Target, the acyl carrier protein from Roseateles: MSINNALREVLAETLAIDTERFVAGTPLLGAVPELDSMGVTALIIAMEQRFSIQIADEDVGAQILASMGSLENYVCARLSGWGNA

Starting design, a minibinder of 74 residues: SEFEKAIEDAVEEYVYQMRKAKRLYEKYKKKLKGEGDEERIKILKKEYEDLKEKLEDRFKEKLRKILEEAADDN

A model of the two together, with the target as the first chain:
């Protein structure tokens, strides 16, 4: 399963919204009403579980949550760094 | 014991998630206090309590399944 598909599922399950039409340019924070402060918190916890990553508190903010693409890029970067060299 | 390990793992996960939720809640609350937005703080508190309830429900369900498996051994 692609990271994009898994991320859309996590968003849909966590926020109880339809993410089927979400694309890389889809804005998130400020555009999705369900993504308030505690909605963001719930999403971060769900992402940590789904992708088996830890998301530092200081990373939780407008930069990674700006769009579907920025969020996906963050997850990809964390998984690539975890891949061991 | 596998049973004790499963319970310990479930507790550790729950404690980690509850601590993270609390840290992020306190961060958001601090920002709102600096802005003087008491109405948003009330809303934030309610949302935080709702999130805690969801995490507790997931934890209770995990424990319930572990205990059911132990009871079936007798």
């Amino acid at each position: 399963m692609s990271i994009n598909n898994a991320l859309r599922e996590v968003l849909a399950e966590t926020l109880a919204i339809d993410t089927e039409r979400f694309v890389a340019g889809t804005p998130l924070l400020g555009a999705v009403p369900e993504l308030d402060s505690m909605g963001v918190t719930a999403l971060i916890i769900a992402m940590e579980q789904r992708f088996s990553i830890q998301i530092a508190d200081e990373d939780v903010g407008a930069q990674i949550l700006a769009s579907m693409g920025s969020l996906e890029n963050y997850v990809c970067a964390r998984l690539s760094g975890w891949g061991n060299a | 014991s596998e049973f004790e390990k499963a319970i310990e793992d479930a507790v550790e996960e729950y404690v980690y998630q509850m601590r993270k939720a609390k840290r992020l809640y306190e961060k958001y609350k601090k920002k709102l206090k600096g802005e003087g937005d008491e109405e948003r703080i009330k809303i934030l508190k309610k949302e935080y309590e709702d999130l805690k309830e969801k995490l507790e429900d997931r934890f209770k369900e995990k424990l319930r399944k572990i205990l059911e498996e132990a009871a079936d051994d007798n």

The site centres on a helical stretch of the target from S37 to Q49, where nonpolar M38, A42 and I45 lie beside T41 and acidic E48. It extends to the target's D57, also helical, and to loop residues such as I55. All structures and binding effects described here are computed, not observed.

From binder helix 1, Y16 hydrogen-bonds to target E48, and Q17 rests against target I45. Binder K20 forms salt bridges with target E48 and D57, and binder R23 also pairs with D57. Binder L24 lies against target T41 and D57, while binder Y28 contacts target S37 and M38 and hydrogen-bonds to T41 and the S37 backbone. Binder Y25 joins L44, E47 and Y48 of helix 2 around target M38. Further along helix 2, L51 covers target T41 and A42, and L55 meets target I45.

Each round changes the incumbent, the best binder design so far.

## Round 1: position 14

The change to note is Y to F at position 14, predicted to bind more tightly than the starting design. Neither ring makes lasting contact with the target from this helix 1 position, so the contacts do not explain why removing the hydroxyl helps. F14 is carried forward.

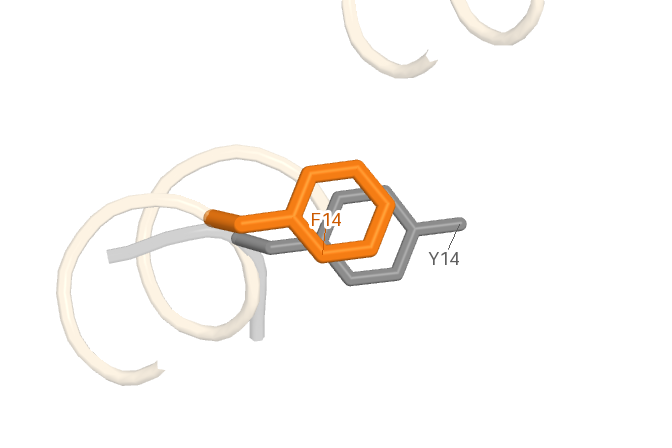
Y to F at position 14, with the old side chain gray and the new one orange; target residues, blue in close-ups, are too distant to appear here. Each close-up shows one of several predicted models, with close polar atoms joined by dashes; a bond that most other predictions lack is treated as absent in the text.

## Round 2: positions 27 and 38

The variant with K to F at position 27 and E to K at position 38 is predicted to bind less well. Binder K27, on helix 1, grazes target D57 and V60, whereas F27 keeps no lasting contact. Binder position 38, on helix 2, stays off the interface. Losing a positive charge near target D57 may matter, but neither change is tested alone. The incumbent stays.

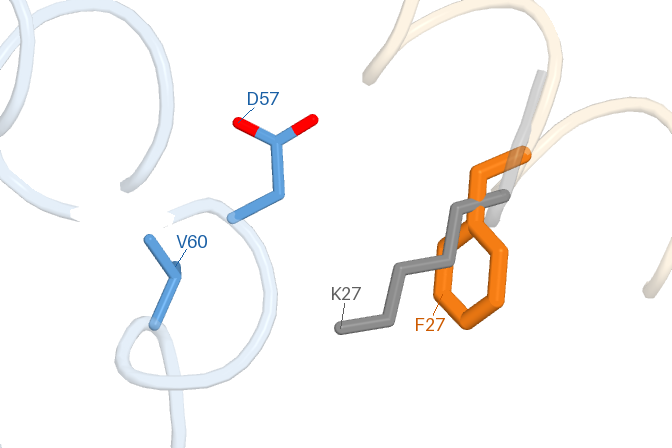
K to F at position 27, with target D57 and V60.

## Round 3: positions 16 and 24

If the binder acquires Y to Q at position 16 and L to S at position 24, the complex is expected to be far less stable. The variant cannot be placed reliably on the target. Its helix 1 lacks both the ring that meets target E48 and the leucine against target T41 and D57, so lost packing at either place is a plausible cause. Neither change is kept.

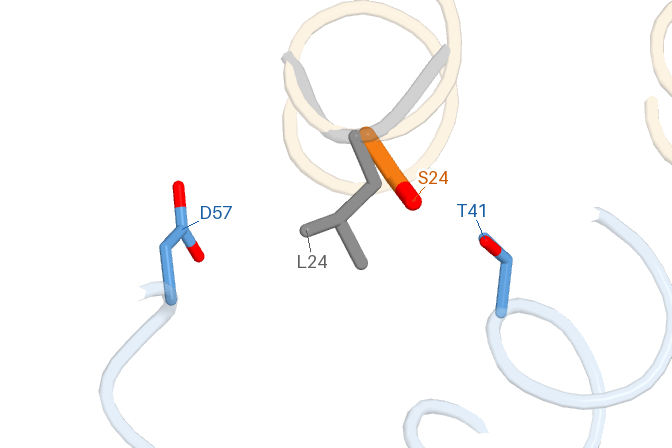
L to S at position 24, overlaid on the incumbent's pose, with target T41 and D57.

## Round 4: positions 16 and 51

Y to R at position 16 with L to I at position 51 merits attention because it greatly impairs predicted binding. No dependable binding mode emerges. Arginine could in principle pair with target E48, but lacks tyrosine's flat ring. Isoleucine branches nearer the backbone than leucine and may fit poorly over target T41 and A42. Either could be responsible, and both are dropped.

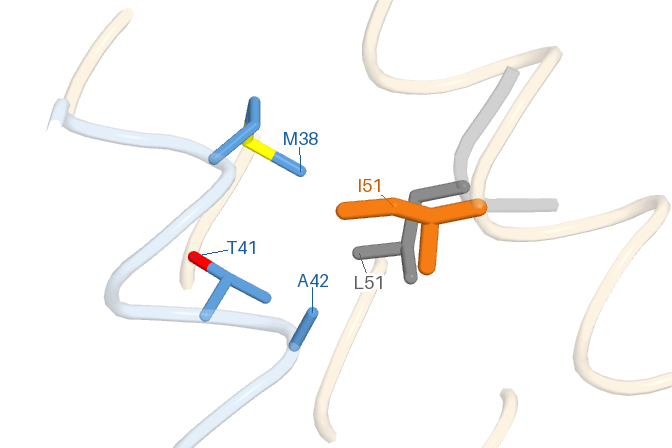
L to I at position 51, with target M38, T41 and A42.

## Round 5: position 20

K to R at position 20 sharply weakens computed binding and is discarded. Binder K20 lies against target E48, pairs with both E48 and D57, and hydrogen-bonds to the target's I55 backbone. Arginine keeps the charge, yet leaves the binder's placement uncertain. This suggests that lysine's compact ammonium group fits among these oxygens in a way the broad guanidinium group cannot.

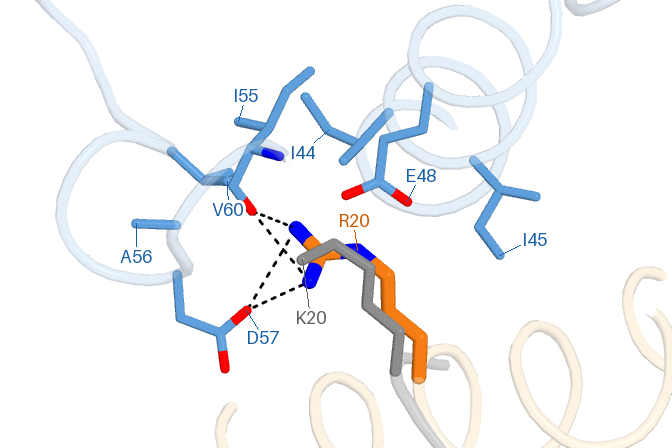
K to R at position 20, with target residues including E48, I55 and D57.

## Round 6: position 28

For Y to H at position 28, the prediction is much weaker binding than the incumbent's. In the incumbent, binder Y28 rests on target S37, without the hydrogen bonds it makes in the starting design. The variant has no reliable placement, perhaps because a smaller, more polar ring covers this end of the site poorly. Y28 stays.

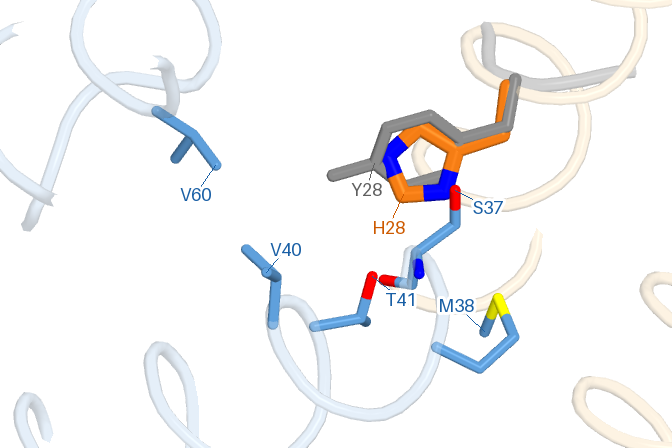
Y to H at position 28, overlaid on the incumbent's pose, with target S37, M38, V40, T41 and V60.

## Round 7: positions 48 and 58

The changes to note are Y to D at position 48 and R to L at position 58, together predicted to loosen binding greatly. In the incumbent, binder Y48 lies against target M38, and binder R58 hydrogen-bonds to target Q49. Aspartate is a poor partner for methionine, and a leucine side chain cannot hydrogen-bond, so either helix 2 change might explain the variant's ill-defined binding mode. Neither is retained.

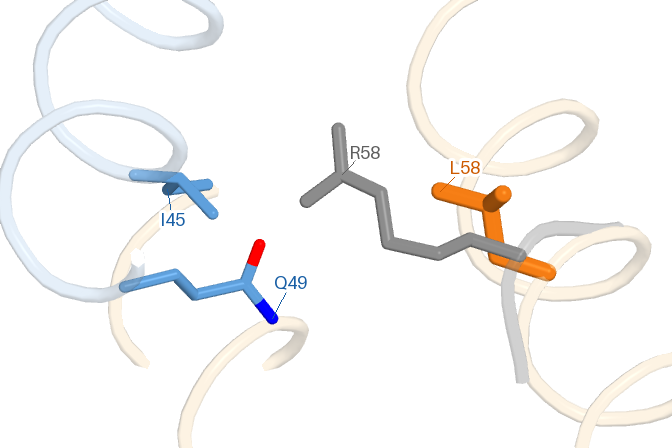
R to L at position 58, with target I45 and Q49.

## Round 8: position 25

The variant with Y to G at position 25 is modelled as binding less well and is set aside. Binder Y25 presses against target M38, which glycine only brushes. The loss probably reflects reduced cover for the methionine, and glycine may also make helix 1 less stable.

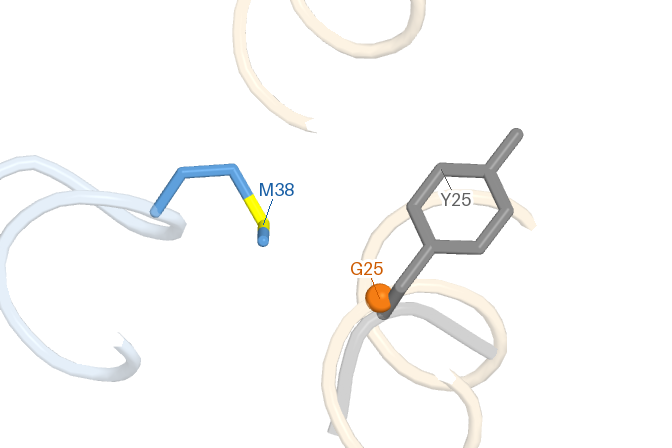
Y to G at position 25, with target M38.

## Round 9: positions 59 and 65

If the binder takes on F to H at position 59 and K to E at position 65, the complex is expected to be much less stable. Neither original helix 2 residue has a persistent target contact, yet the variant cannot be positioned with confidence. The contacts offer no explanation, although an effect on the binder's own fold is possible. The incumbent stands.

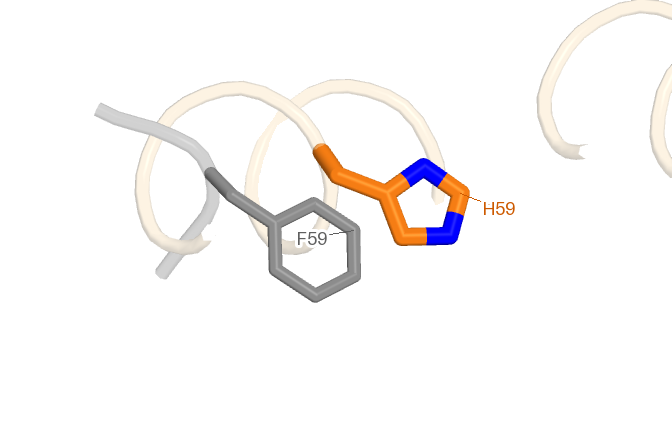
F to H at position 59, with no target residue near enough to draw.

## Round 10: position 47

E to A at position 47 is of interest because it severely impairs predicted binding. Binder E47 lies against target M38 and close to the like charge of target D36. Removing that repulsion might seem helpful, but the alanine variant has no well-defined binding mode. Lost packing is at most a tentative explanation, and the contacts leave the cause open. The change is dropped.

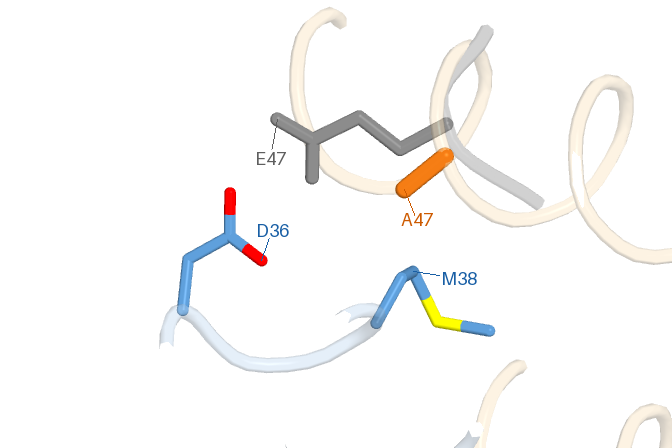
E to A at position 47, overlaid on the incumbent's pose, with target D36 and M38.

## Round 11: position 51

L to R at position 51 greatly weakens modelled binding and is not kept. Leucine covers target T41 and A42. With arginine the binder sits differently, and R51 pairs with target D36, hydrogen-bonds to the target's E34 backbone and leans on its M38. A long, charged side chain probably cannot occupy the leucine's place, and the new polar contacts do not appear to compensate.

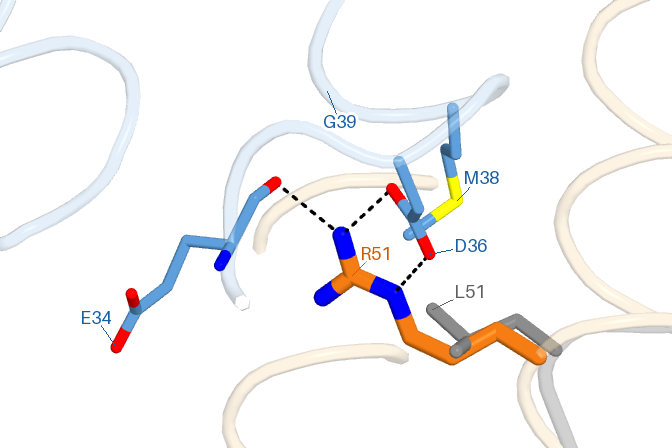
L to R at position 51, with the old binder overlaid on the new pose beside target E34, D36, M38 and G39.

## Round 12: positions 16 and 55

For Y to H at position 16 with L to G at position 55, the prediction is far weaker binding. The binder's placement becomes unreliable. Histidine may not reach target E48 as tyrosine does, and glycine has no side chain to replace leucine against target I45. Their effects cannot be separated, and the incumbent remains.

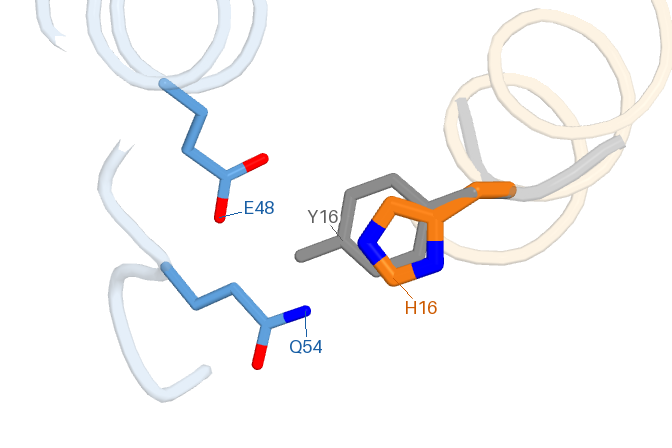
Y to H at position 16, overlaid on the incumbent's pose, with target E48 and Q54.

## Round 13: positions 28 and 47

The changes to note are Y to H at position 28 and E to N at position 47, together predicted to give much looser binding. The binder shifts: position 28 moves from target S37 to target E13, and position 47 from target M38 to target I45. The original arrangement seems disfavored, consistent with histidine's effect alone in round 6. Both changes are discarded.

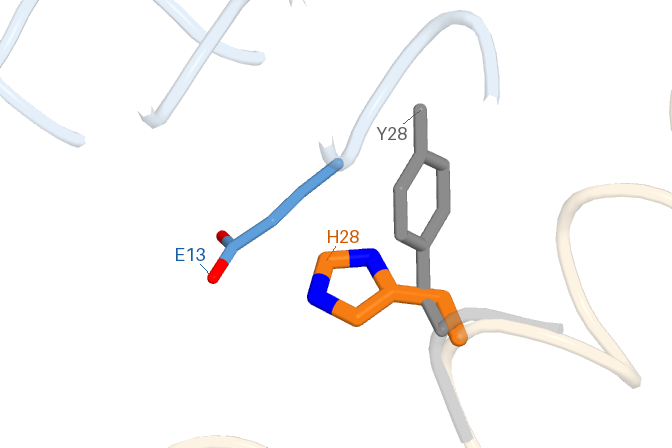
Y to H at position 28, with the old binder overlaid on the new pose beside target E13.

## Round 14: positions 11 and 28

The variant with V to K at position 11 and Y to F at position 28 is predicted to bind better and becomes the incumbent. Position 11, on helix 1, stays off the interface, while F28 preserves the contact with target S37. Elsewhere, binder L24 gains packing against target V60, and binder K27 now hydrogen-bonds to the backbone of target D57 and V60. Position 28 thus seems to favor a six-membered aromatic ring without needing the hydroxyl, although neither change can be credited alone.

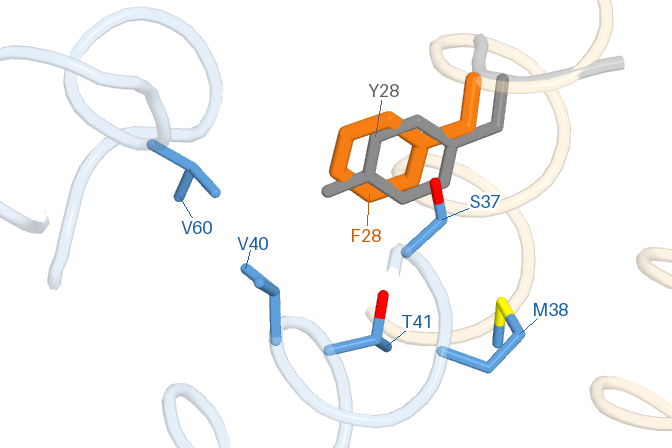
Y to F at position 28, with target S37, M38, V40, T41 and V60.

## Round 15: positions 24 and 47

If the binder acquires L to F at position 24 and E to G at position 47, the complex is expected to be more stable. Like leucine, F24 meets target T41, D57 and V60, possibly covering them more fully. G47 only skims target M38 and places no charge near target D36. Binder K27 loses its backbone hydrogen bonds to the target, so these appear dispensable. Given alanine's result in round 10, charge relief alone is a doubtful explanation, and the gain belongs to the pair. Both changes are carried forward.

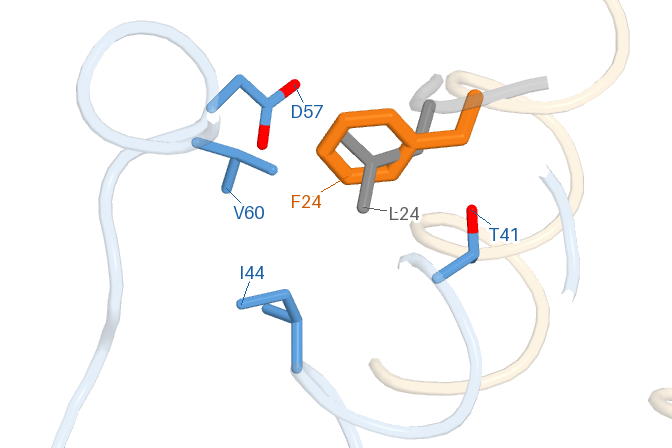
L to F at position 24, with target T41, I44, D57 and V60.

## Round 16: position 43

I to Q at position 43 merits attention because it leaves predicted binding about the same. Neither side chain engages the target from this helix 2 position, which may explain why a polar replacement is tolerated. The incumbent is retained.

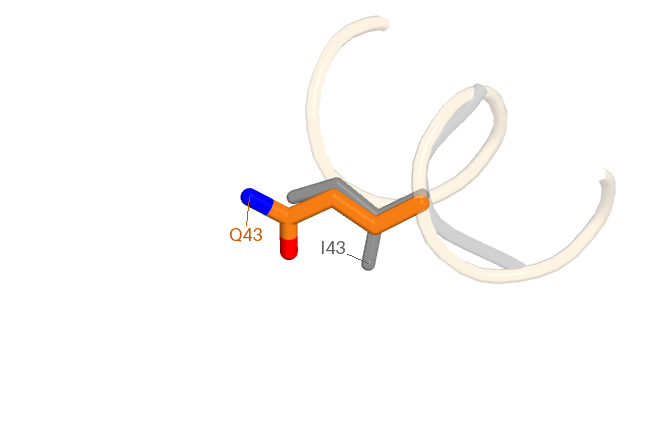
I to Q at position 43, with no target residue within drawing range.

## Round 17: positions 32 and 73

L to V at position 32 with D to N at position 73 leaves computed binding essentially unchanged. These positions, on helices 1 and 2 respectively, have no lasting target contact before or after. Neither change is adopted.

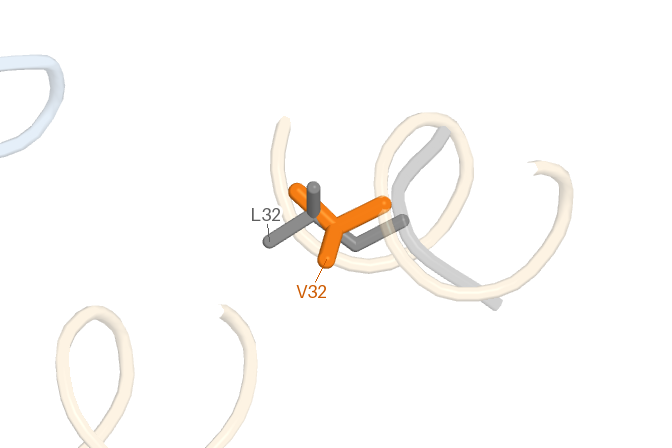
L to V at position 32, with no target residue close enough to show.

## Round 18: position 34

For G to A at position 34, the prediction is binding on a par with the incumbent's. The added methyl group on helix 1 brings no persistent contact with the target, and G34 stays.

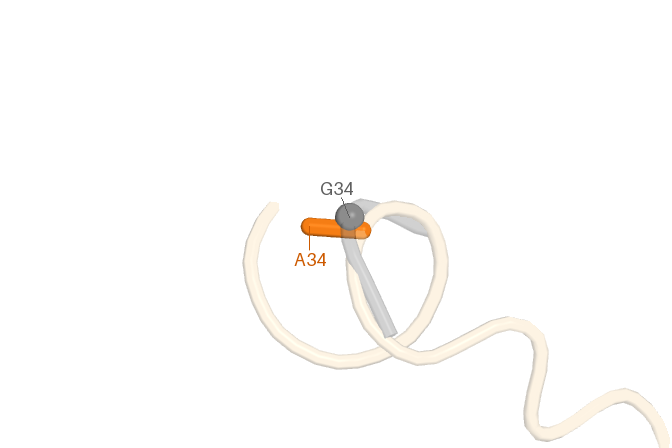
G to A at position 34, with no target residue near enough to appear.

## The final design

The best design overall comes from round 15 and is predicted to bind far better than the start, with a confidently modelled interface. It carries V to K at position 11, Y to F at position 14, L to F at position 24, Y to F at position 28 and E to G at position 47.

Final sequence: SEFEKAIEDAKEEFVYQMRKAKRFYEKFKKKLKGEGDEERIKILKKGYEDLKEKLEDRFKEKLRKILEEAADDN

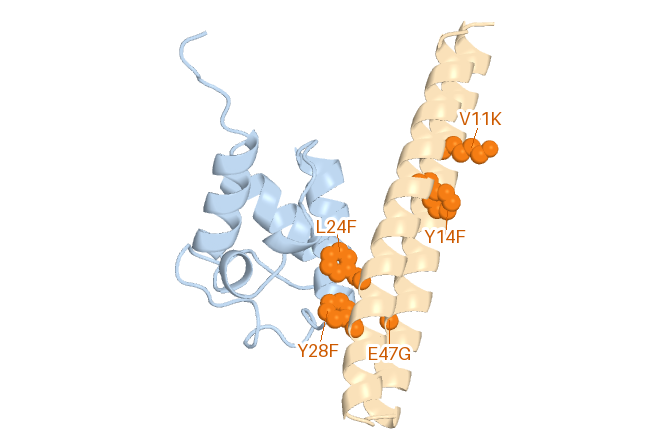
The final complex, with the target pale blue, the binder pale orange and side chains that differ from the start as orange spheres.

## What the target favors

The predictions favor a binder that combines nonpolar cover with precisely placed polar groups. Binder Y25, L44 and Y48 surround target M38, while binder L51 and L55 cover target T41, A42 and I45. Phenylalanine suits binder position 28, against target S37, and position 24, against target T41, D57 and V60, though each arrives with a second change.

Facing target E48 and D57, the predictions specifically favor lysine over arginine at binder position 20, flanked by tyrosine at 16 and arginine at 23. Binder Q17 and R58 supply hydrogen bonds to target Q49. Away from the interface, phenylalanine is favored at binder position 14.

The single changes predicted to be costly are arginine at binder position 20 or 51, glycine at 25, histidine at 28 and alanine at 47. Replacing binder Y16, Y48, L55, R58 or F59 also looks risky, on the evidence of paired changes only. In these predictions, keeping a charge or removing a repulsion is no guarantee of binding, and side-chain shape appears to matter as well.